Substitutions in a minibinder against eukaryotic translation initiation factor 5

The target was eukaryotic translation initiation factor 5, a protein that helps the ribosome begin protein synthesis. The sequence used may represent only one domain of it.

Target sequence: MSVNVNRSVSDQSYHYKMPRLIAKVEGKGNEIKTGIVNMVDIAKALNEPPTYPTKYFGCELGAQNQFDVKNDCYIVNGSHEANKLQDMLDGFIKNFFSLS

Starting minibinder, 77 residues: ESELERLLRRIRSFIERRLRENNIRISEKRMEEIMRYIRRRIERAMRKRKDAVIIKFVVQDDNSKKPLPINLFIVLD

Predicted starting complex, target first:
Amino acid sequence: MSVNVNRSVSDQSYHYKMPRLIAKVEGKGNEIKTGIVNMVDIAKALNEPPTYPTKYFGCELGAQNQFDVKNDCYIVNGSHEANKLQDMLDGFIKNFFSLS
Amino acid sequence: ESELERLLRRIRSFIERRLRENNIRISEKRMEEIMRYIRRRIERAMRKRKDAVIIKFVVQDDNSKKPLPINLFIVLD
């Protein structure tokens, strides 16, 4: 399922629907991690680097991030539900400001 | 105009919109205090070479004391 993104974005971004966030929880115990499988595609719709929304998740959840750019892996430590991260992504869109 | 000044103007406009939507009134003096606080937080984060800063605070209507939480996620790359 996709949602439309319609904040200060380019014509290219306006034509894209933002894909629904897909999260995969891996690991055990205190090594549980949540990978956002399609963060690159989400970032394209936002016209932002995929690290920005991932950092936002880490800040809001009080969780560390891991970035494996080689494998397009964007990870938030801990177990997090895709629906919760999707709701937080809407908050990122509304409250996000960049210096440039 | 600097990138920081453009950013602060956008943040101010956002806060003003949030205040209007919630029927919250504050003095210009109070708004200036808020904007100085936000500027200081951003400048501190820039000096520490941080990639991003989250600023959370509550604005209260001058008369009714009705609160409005404000959340800002600011990327400094």

The site comprised target residues Y52, K55, Y56, C59, E60, F92, K94 and N95 in helices, F96, F97 and S98 in a strand, and E48, L99 and S100 in loops.

Every structure and outcome here came from computational prediction, and none was measured in an assay. In each round, a script made substitutions in the best binder so far, called the template, and the variant was compared with it. The first template was the starting design, which the prediction could not place reliably on the target.

Round 1 combined R10M in the binder's first helix, I54W in its first strand and I74Y in its second strand, and the variant underperformed in silico. Neither it nor the template had a dependable position on the target, so no contacts could explain the decline. The starting design was retained.

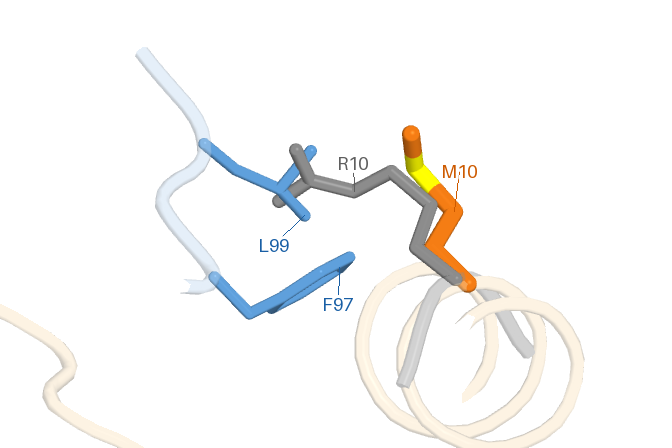
R10M near target F97 and L99, with the old binder laid onto the new pose, the old side chain in gray, the new one in orange and target residues in blue. These views use one predicted model apiece and draw its polar contacts as dashes; some don't hold up in repeat predictions, and the text doesn't count them.

In round 2, E3S in the first helix and K56D in the first strand left predicted binding about level. Removing one negative charge and reversing a positive one did not settle the binder onto the target, and neither substitution was kept.

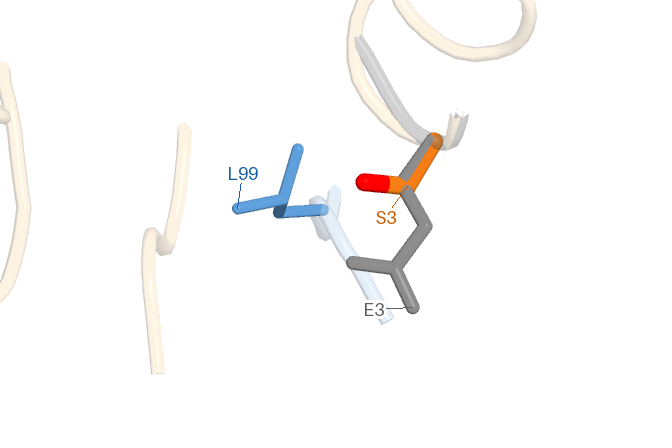
E3S near target L99, with the old binder laid onto the new pose.

Round 3 tried V75K in the second strand, with essentially no change in silico. A long, positively charged side chain replaced a short hydrophobic one, but the binder's placement remained uncertain and no contacts could be assigned. The template stayed the same.

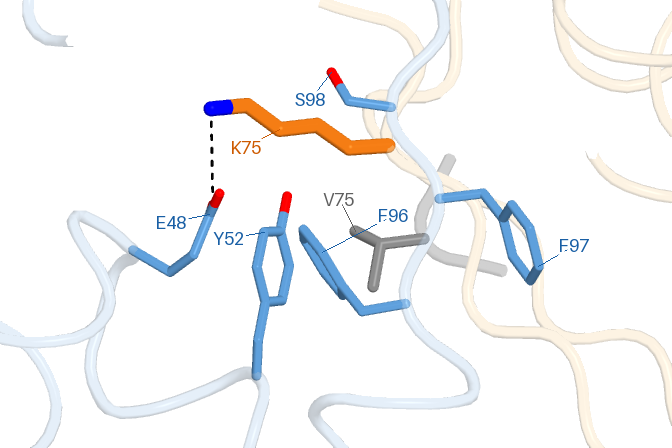
V75K with target E48, Y52, F96, F97 and S98.

Round 4 paired L7W in the first helix with N71E in the second strand and gave a comparable predicted binder. The larger aromatic side chain and the added acid still left the complex poorly defined, so the tie said little about either position. Both were set aside.

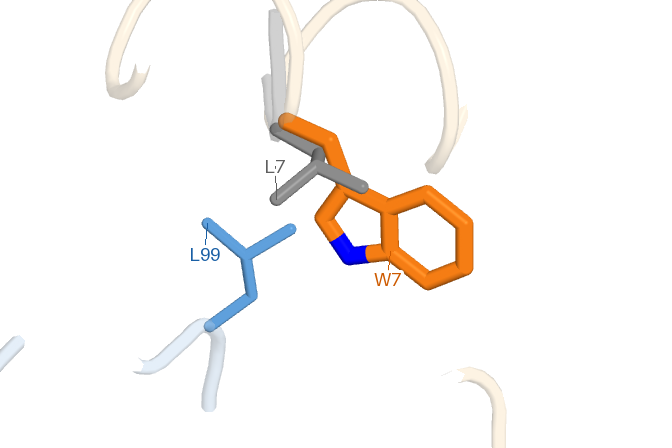
L7W near target L99, with the old binder laid onto the new pose.

F73D, in round 5, made a poorer predicted binder. It exchanged an aromatic ring on the second strand for a small, charged group, which may have removed a useful hydrophobic surface. With neither design reliably placed, the contacts could not confirm this, and F73 stayed.

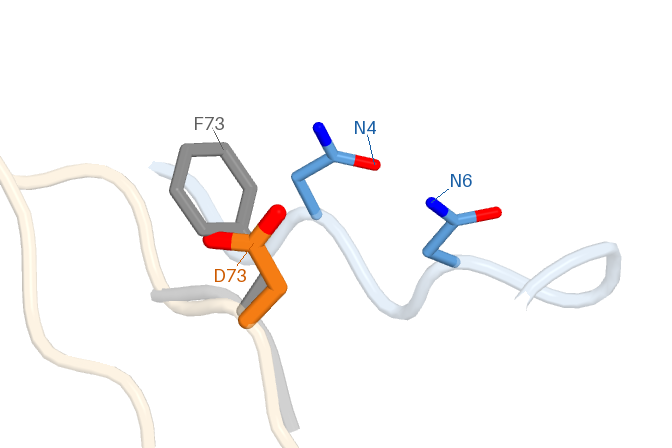
F73D near target N4 and N6, with the old binder laid onto the new pose.

Round 6 introduced E3P and N71V, and the pair outperformed the template in silico by a wide margin. A well-defined complex appeared, with binder P3 against target L99 and binder V71 against target N95. The binder's second strand lay along the target's strand, its V75 forming backbone hydrogen bonds with target F97 and L99.

Valine favors strand geometry, and proline is often accommodated at the start of a helix, so either could have helped. Their contributions were not separated, and both entered the template.

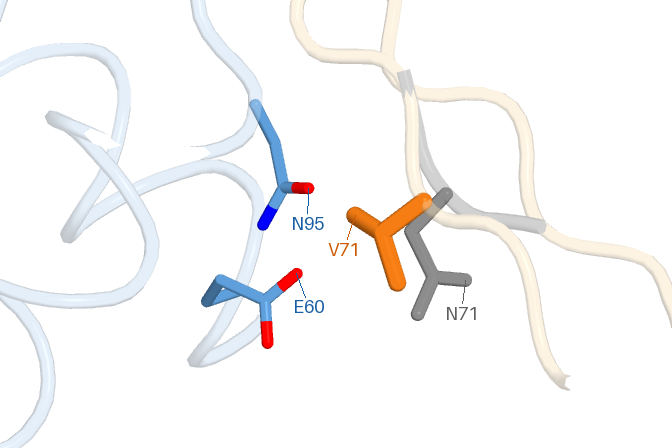
N71V with target E60 and N95.

Round 7 returned to V75K, which this time gave a much better predicted binder. Like valine, the lysine lay against target Y52 and F96 and made the backbone bonds to F97 and L99. It also touched target S98 and formed a salt bridge with E48. Its hydrocarbon stem apparently suited the aromatic surface while its charged tip reached the acid beyond.

Elsewhere, binder D51 and A52 came against target Y52, with D51 adding a hydrogen bond. Binder I54 and K56 lost their contacts with target E60, including the K56 salt bridge, and V71 left target N95. V75K was carried forward. The contrast with round 3 suggested that it helped only once the binder had a settled position.

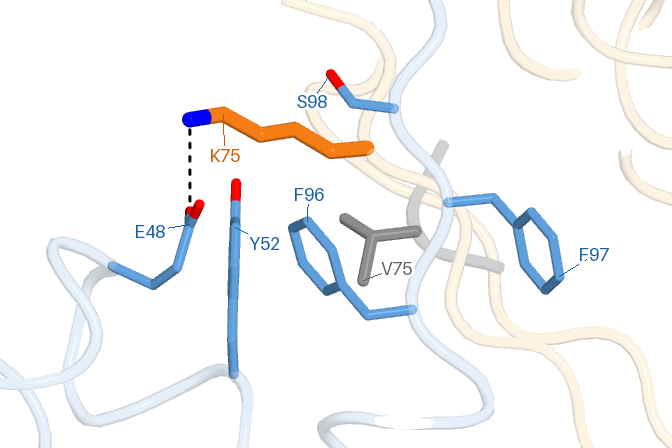
V75K beside target E48, Y52, F96, F97 and S98.

In round 8, K75Y with D77Y underperformed heavily in silico, and the complex was no longer well defined. Tyrosine at binder position 75 could not supply the salt bridge to target E48, and its ring may have crowded Y52 and F96. Binder D77 had only grazed target Y52 and S100, making position 75 the likelier cause, although the pair was not separated. Neither was kept.

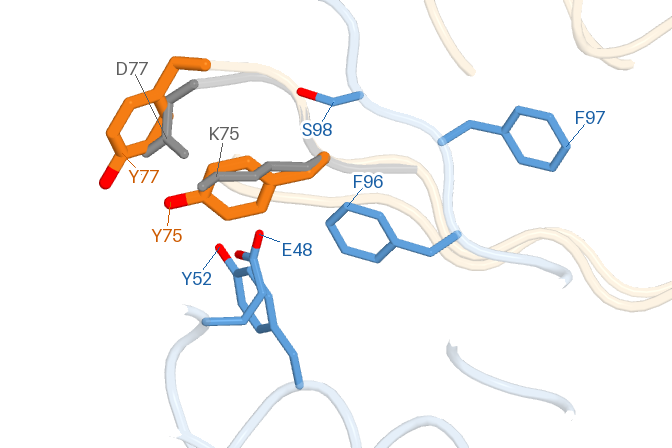
K75Y and D77Y with target E48, Y52, F96, F97 and S98, the variant laid onto the earlier design's pose.

Round 9 tested L7D alone and produced a far poorer predicted binder. Binder L7 had rested against target F97 and L99, and with aspartate the binder lost its reliable placement. A charge probably fitted badly between these hydrophobic side chains, and aspartate also tends to weaken helices. L7 was retained.

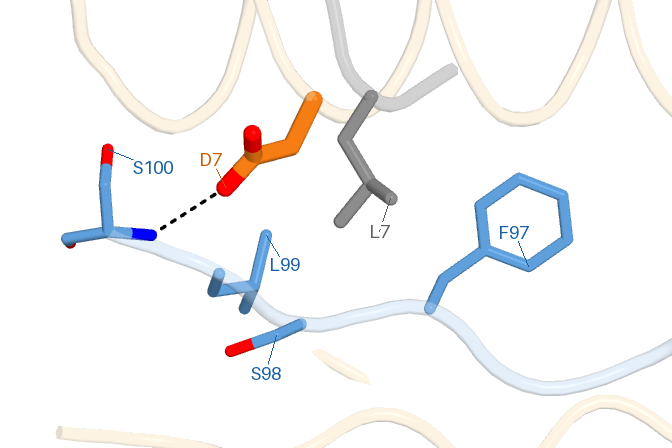
L7D with target F97, S98, L99 and S100.

R10Y, in round 10, performed much like the template in silico. Binder R10 had lain against target F97 and hydrogen-bonded to the backbone of S98, whereas tyrosine only brushed F97. That hydrogen bond therefore seemed dispensable, but tyrosine offered no advantage and R10 stayed.

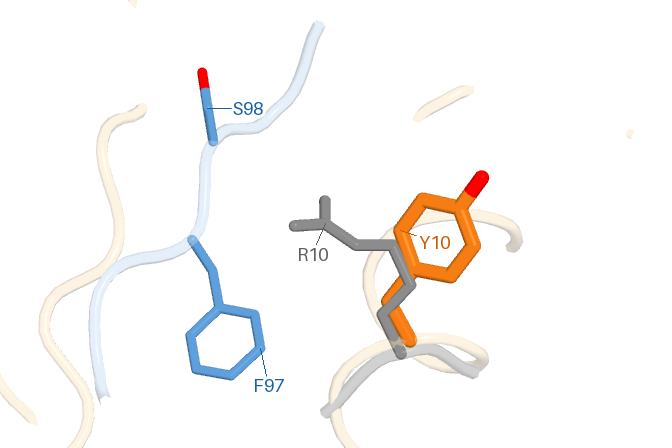
R10Y with target F97 and S98.

Round 11 made L4N in the first helix, and predicted binding held steady. Both leucine and asparagine made only glancing contact with target L99. The position appeared peripheral enough to accept a polar side chain, and the template was unchanged.

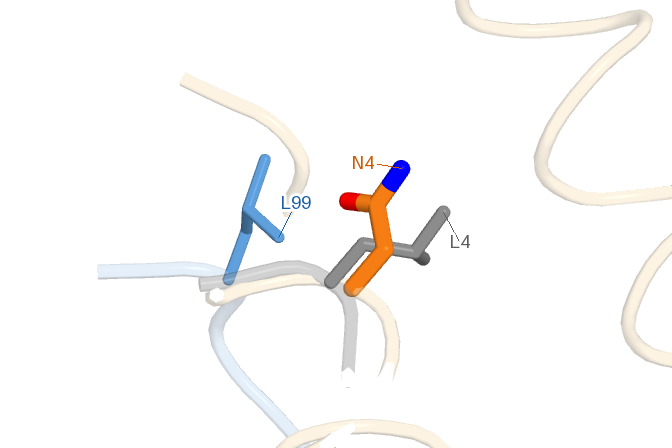
L4N with target L99.

Round 12 brought together Q60K in a loop with P69R and I74V in the second strand, yielding a better predicted binder. Binder position 60 had no consistent target contact before or after. Binder R69 lightly touched target C59 and E60, where proline had made no lasting contact, and V74 skimmed target F97 as isoleucine had.

Binder V71 gained a hydrogen bond from its backbone to target Y56, and K75 added close contact with target E48, while binder K56 lost a hydrogen bond to the backbone of target C59. Replacing proline may have let the strand settle, and arginine suited the nearby acid, but no single substitution could be credited. All three joined the template.

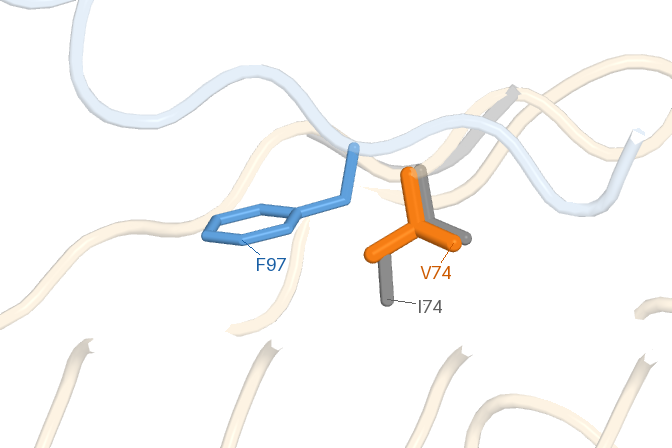
I74V with target F97.

In round 13, F14L in the first helix was an even match for the template in silico. Leucine kept the phenylalanine's contact with target F97 but not with N95, and binder L72 also lost touch with F97. New hydrogen bonds, from binder R18 to target N95 and from binder K56 and R69 to the backbones of target C59 and E60 respectively, may have compensated. A smaller hydrophobic residue seemed sufficient, though it was not adopted.

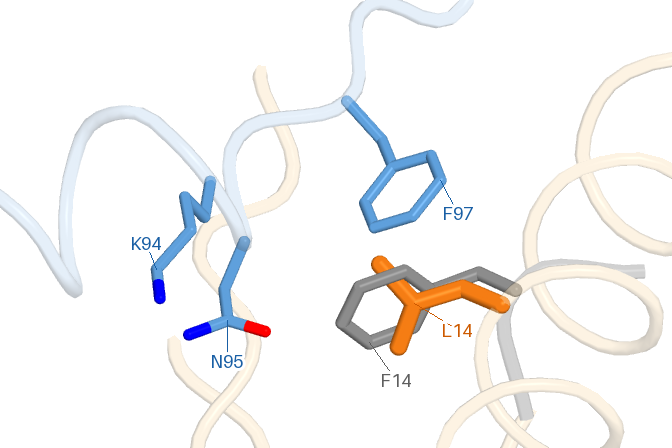
F14L with target K94, N95 and F97.

Round 14 combined I54Q and R69K, and the result was a much poorer predicted binder with no dependable placement. Binder I54 had sat against target K55 and C59, and glutamine replaced its branched hydrophobic surface with a polar amide. R69K preserved the charge at a position that barely reached the target. I54Q was thus the stronger suspect, though it was not tested alone, and both were discarded.

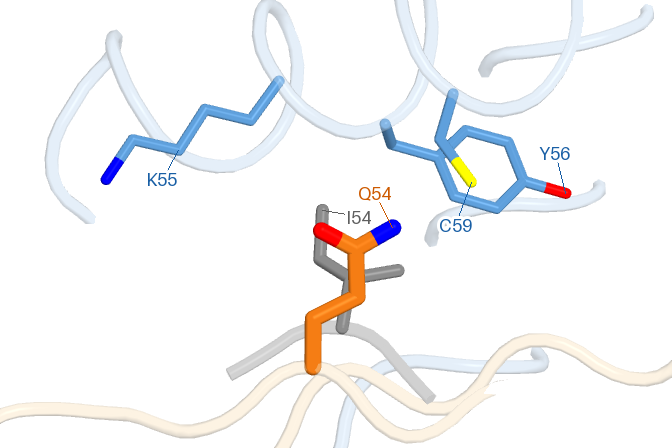
I54Q with target K55, Y56 and C59.

Round 15 made P3A, V71F and K75A, which together underperformed sharply in silico. The binder still had a defined position. Its A75 kept the backbone bonds to target F97 and L99 and the contacts with F96 and S98, but reached neither E48 nor Y52. Binder F71 added contact with target C59 while losing the backbone bond to Y56, and binder A3 lay closer to target L99 than proline had.

Binder F14 also left target N95, binder I54 left target K55, and the hydrogen bonding to target Y52 was rearranged. Losing the salt bridge was a plausible cause of the decline, but the three substitutions could not be disentangled. None was kept.

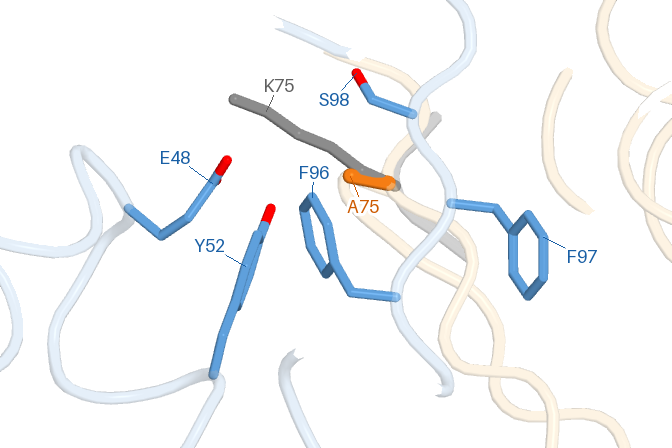
K75A with target E48, Y52, F96, F97 and S98.

In round 16, F14L with F73W gave a far poorer predicted binder that could not be placed reliably. Binder F73 had nestled among target Y52, Y56, F92 and F96, with its backbone hydrogen-bonded to N95 and F97. Because F14L alone had been neutral on this template, the evidence pointed to F73W. Tryptophan was probably too large for the aromatic pocket and may have disturbed the strand pairing. The template was retained.

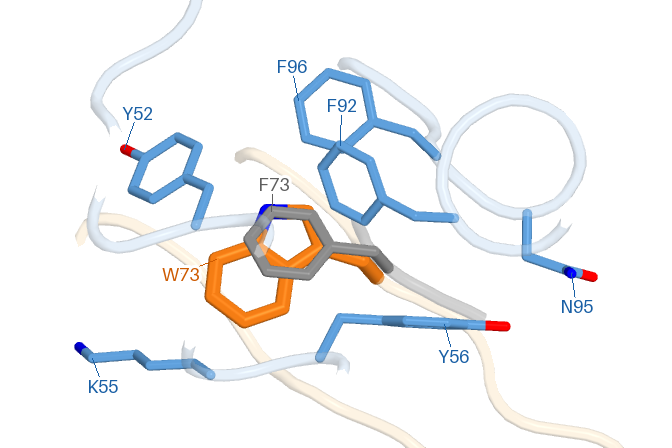
F73W with target Y52, K55, Y56, F92, N95 and F96.

Round 17 applied I11Y, D51E and R69D, and the variant underperformed severely in silico, leaving its placement uncertain. Tyrosine added bulk where binder I11 had met target F97. Glutamate lengthened the binder loop residue that had hydrogen-bonded to target Y52, and aspartate put a negative charge near target E60. Any of these could have contributed, and none was carried forward.

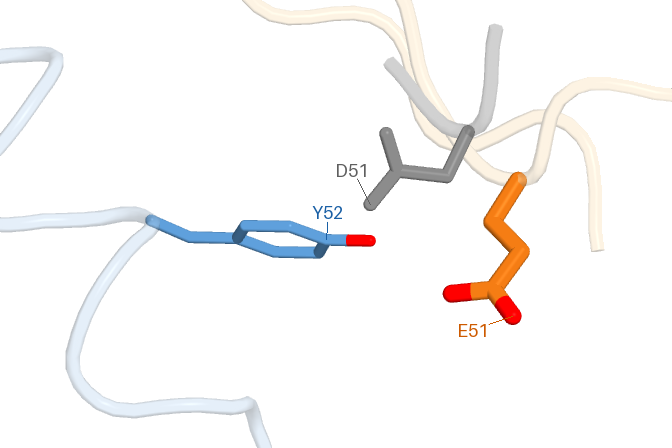
D51E with target Y52.

L4G and L7K, in round 18, made a much poorer predicted binder, again without a well-defined complex. Lysine put a charge where binder L7 had covered target F97 and L99, echoing L7D. Binder position 4 had tolerated asparagine, which made L7K the likelier cause, although glycine could also have loosened the helix. Both leucines stayed.

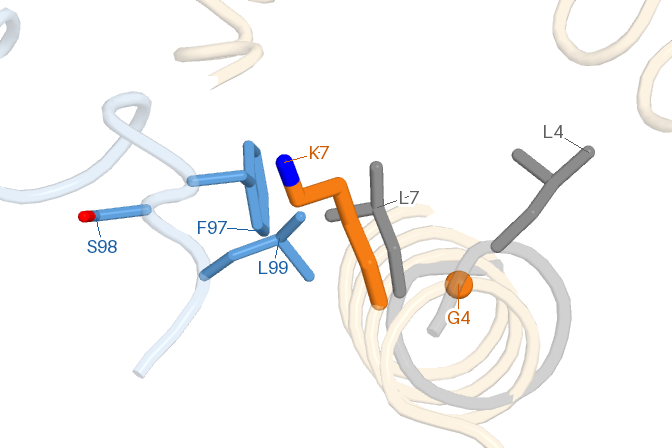
L7K and L4G with target F97, S98 and L99.

Round 19 combined P3E, R18T and K75L, and the design underperformed greatly in silico, with no reliable position on the target. Binder P3 and R18 had only grazed target L99 and N95 respectively, while leucine at binder position 75 could not form the salt bridge with target E48. Yet the round 6 design had been well placed with valine there, so the missing charge seemed an incomplete explanation. Undoing E3P or shortening R18 may also have mattered. The template was unchanged.

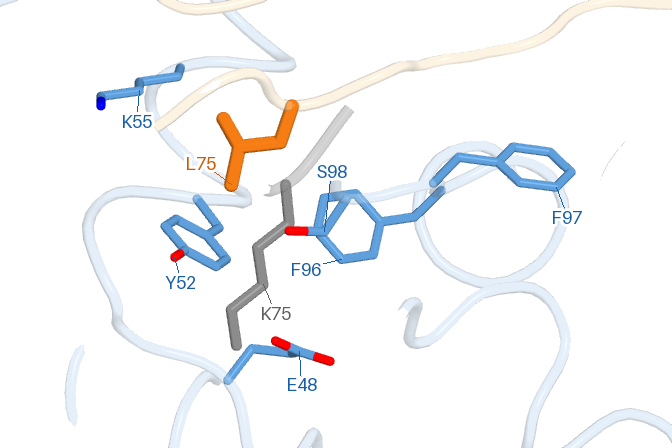
K75L with target E48, Y52, K55, F96, F97 and S98.

The best design overall was the one from round 12, carrying E3P, Q60K, P69R, N71V, I74V and V75K. It was a far better predicted binder than the starting design, and its interface was modelled with confidence.

Final sequence: ESPLERLLRRIRSFIERRLRENNIRISEKRMEEIMRYIRRRIERAMRKRKDAVIIKFVVKDDNSKKPLRIVLFVKLD

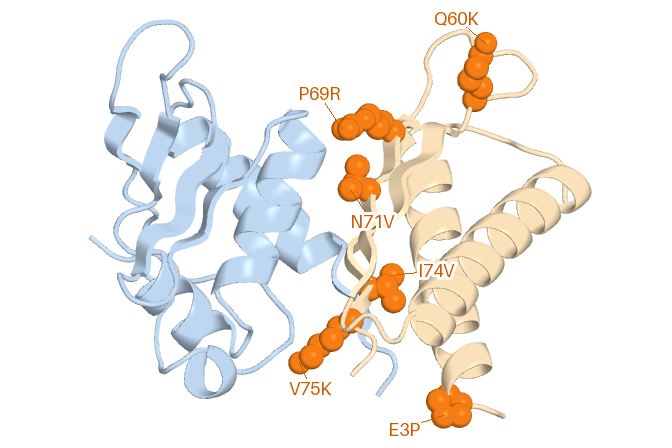
The whole final complex, with the target in pale blue, the binder in pale orange and the side chains that differ from the start as orange spheres.

Against this target, the predictions favored a binder strand paired with the target's own, through backbone bonds from binder positions 73 and 75 to target N95, F97 and L99. Position 73 was best served by phenylalanine, set among target Y52, Y56, F92 and F96. Position 75 favored lysine, long enough to cross the aromatic surface and pair with target E48. Valine at position 71, against target Y56 and E60, arrived together with P3 when the complex first became well defined.

The predictions also favored hydrophobic cover for target F97 and L99, supplied by binder L7, I11, F14, M46 and L72, with leucine an acceptable alternative at position 14. Along the target helix, binder I54 met K55 and C59, binder K56 met C59, and binder D51 and A52 met Y52, although these positions were never varied singly. Binder positions 4 and 10 had some latitude, accepting asparagine and tyrosine respectively.

The clearest things to avoid in the predictions were a charge at binder position 7 and either aspartate or tryptophan at position 73. Replacing K75 with an uncharged residue or I54 with a polar one also looked unfavorable, though that evidence came mostly from combined substitutions.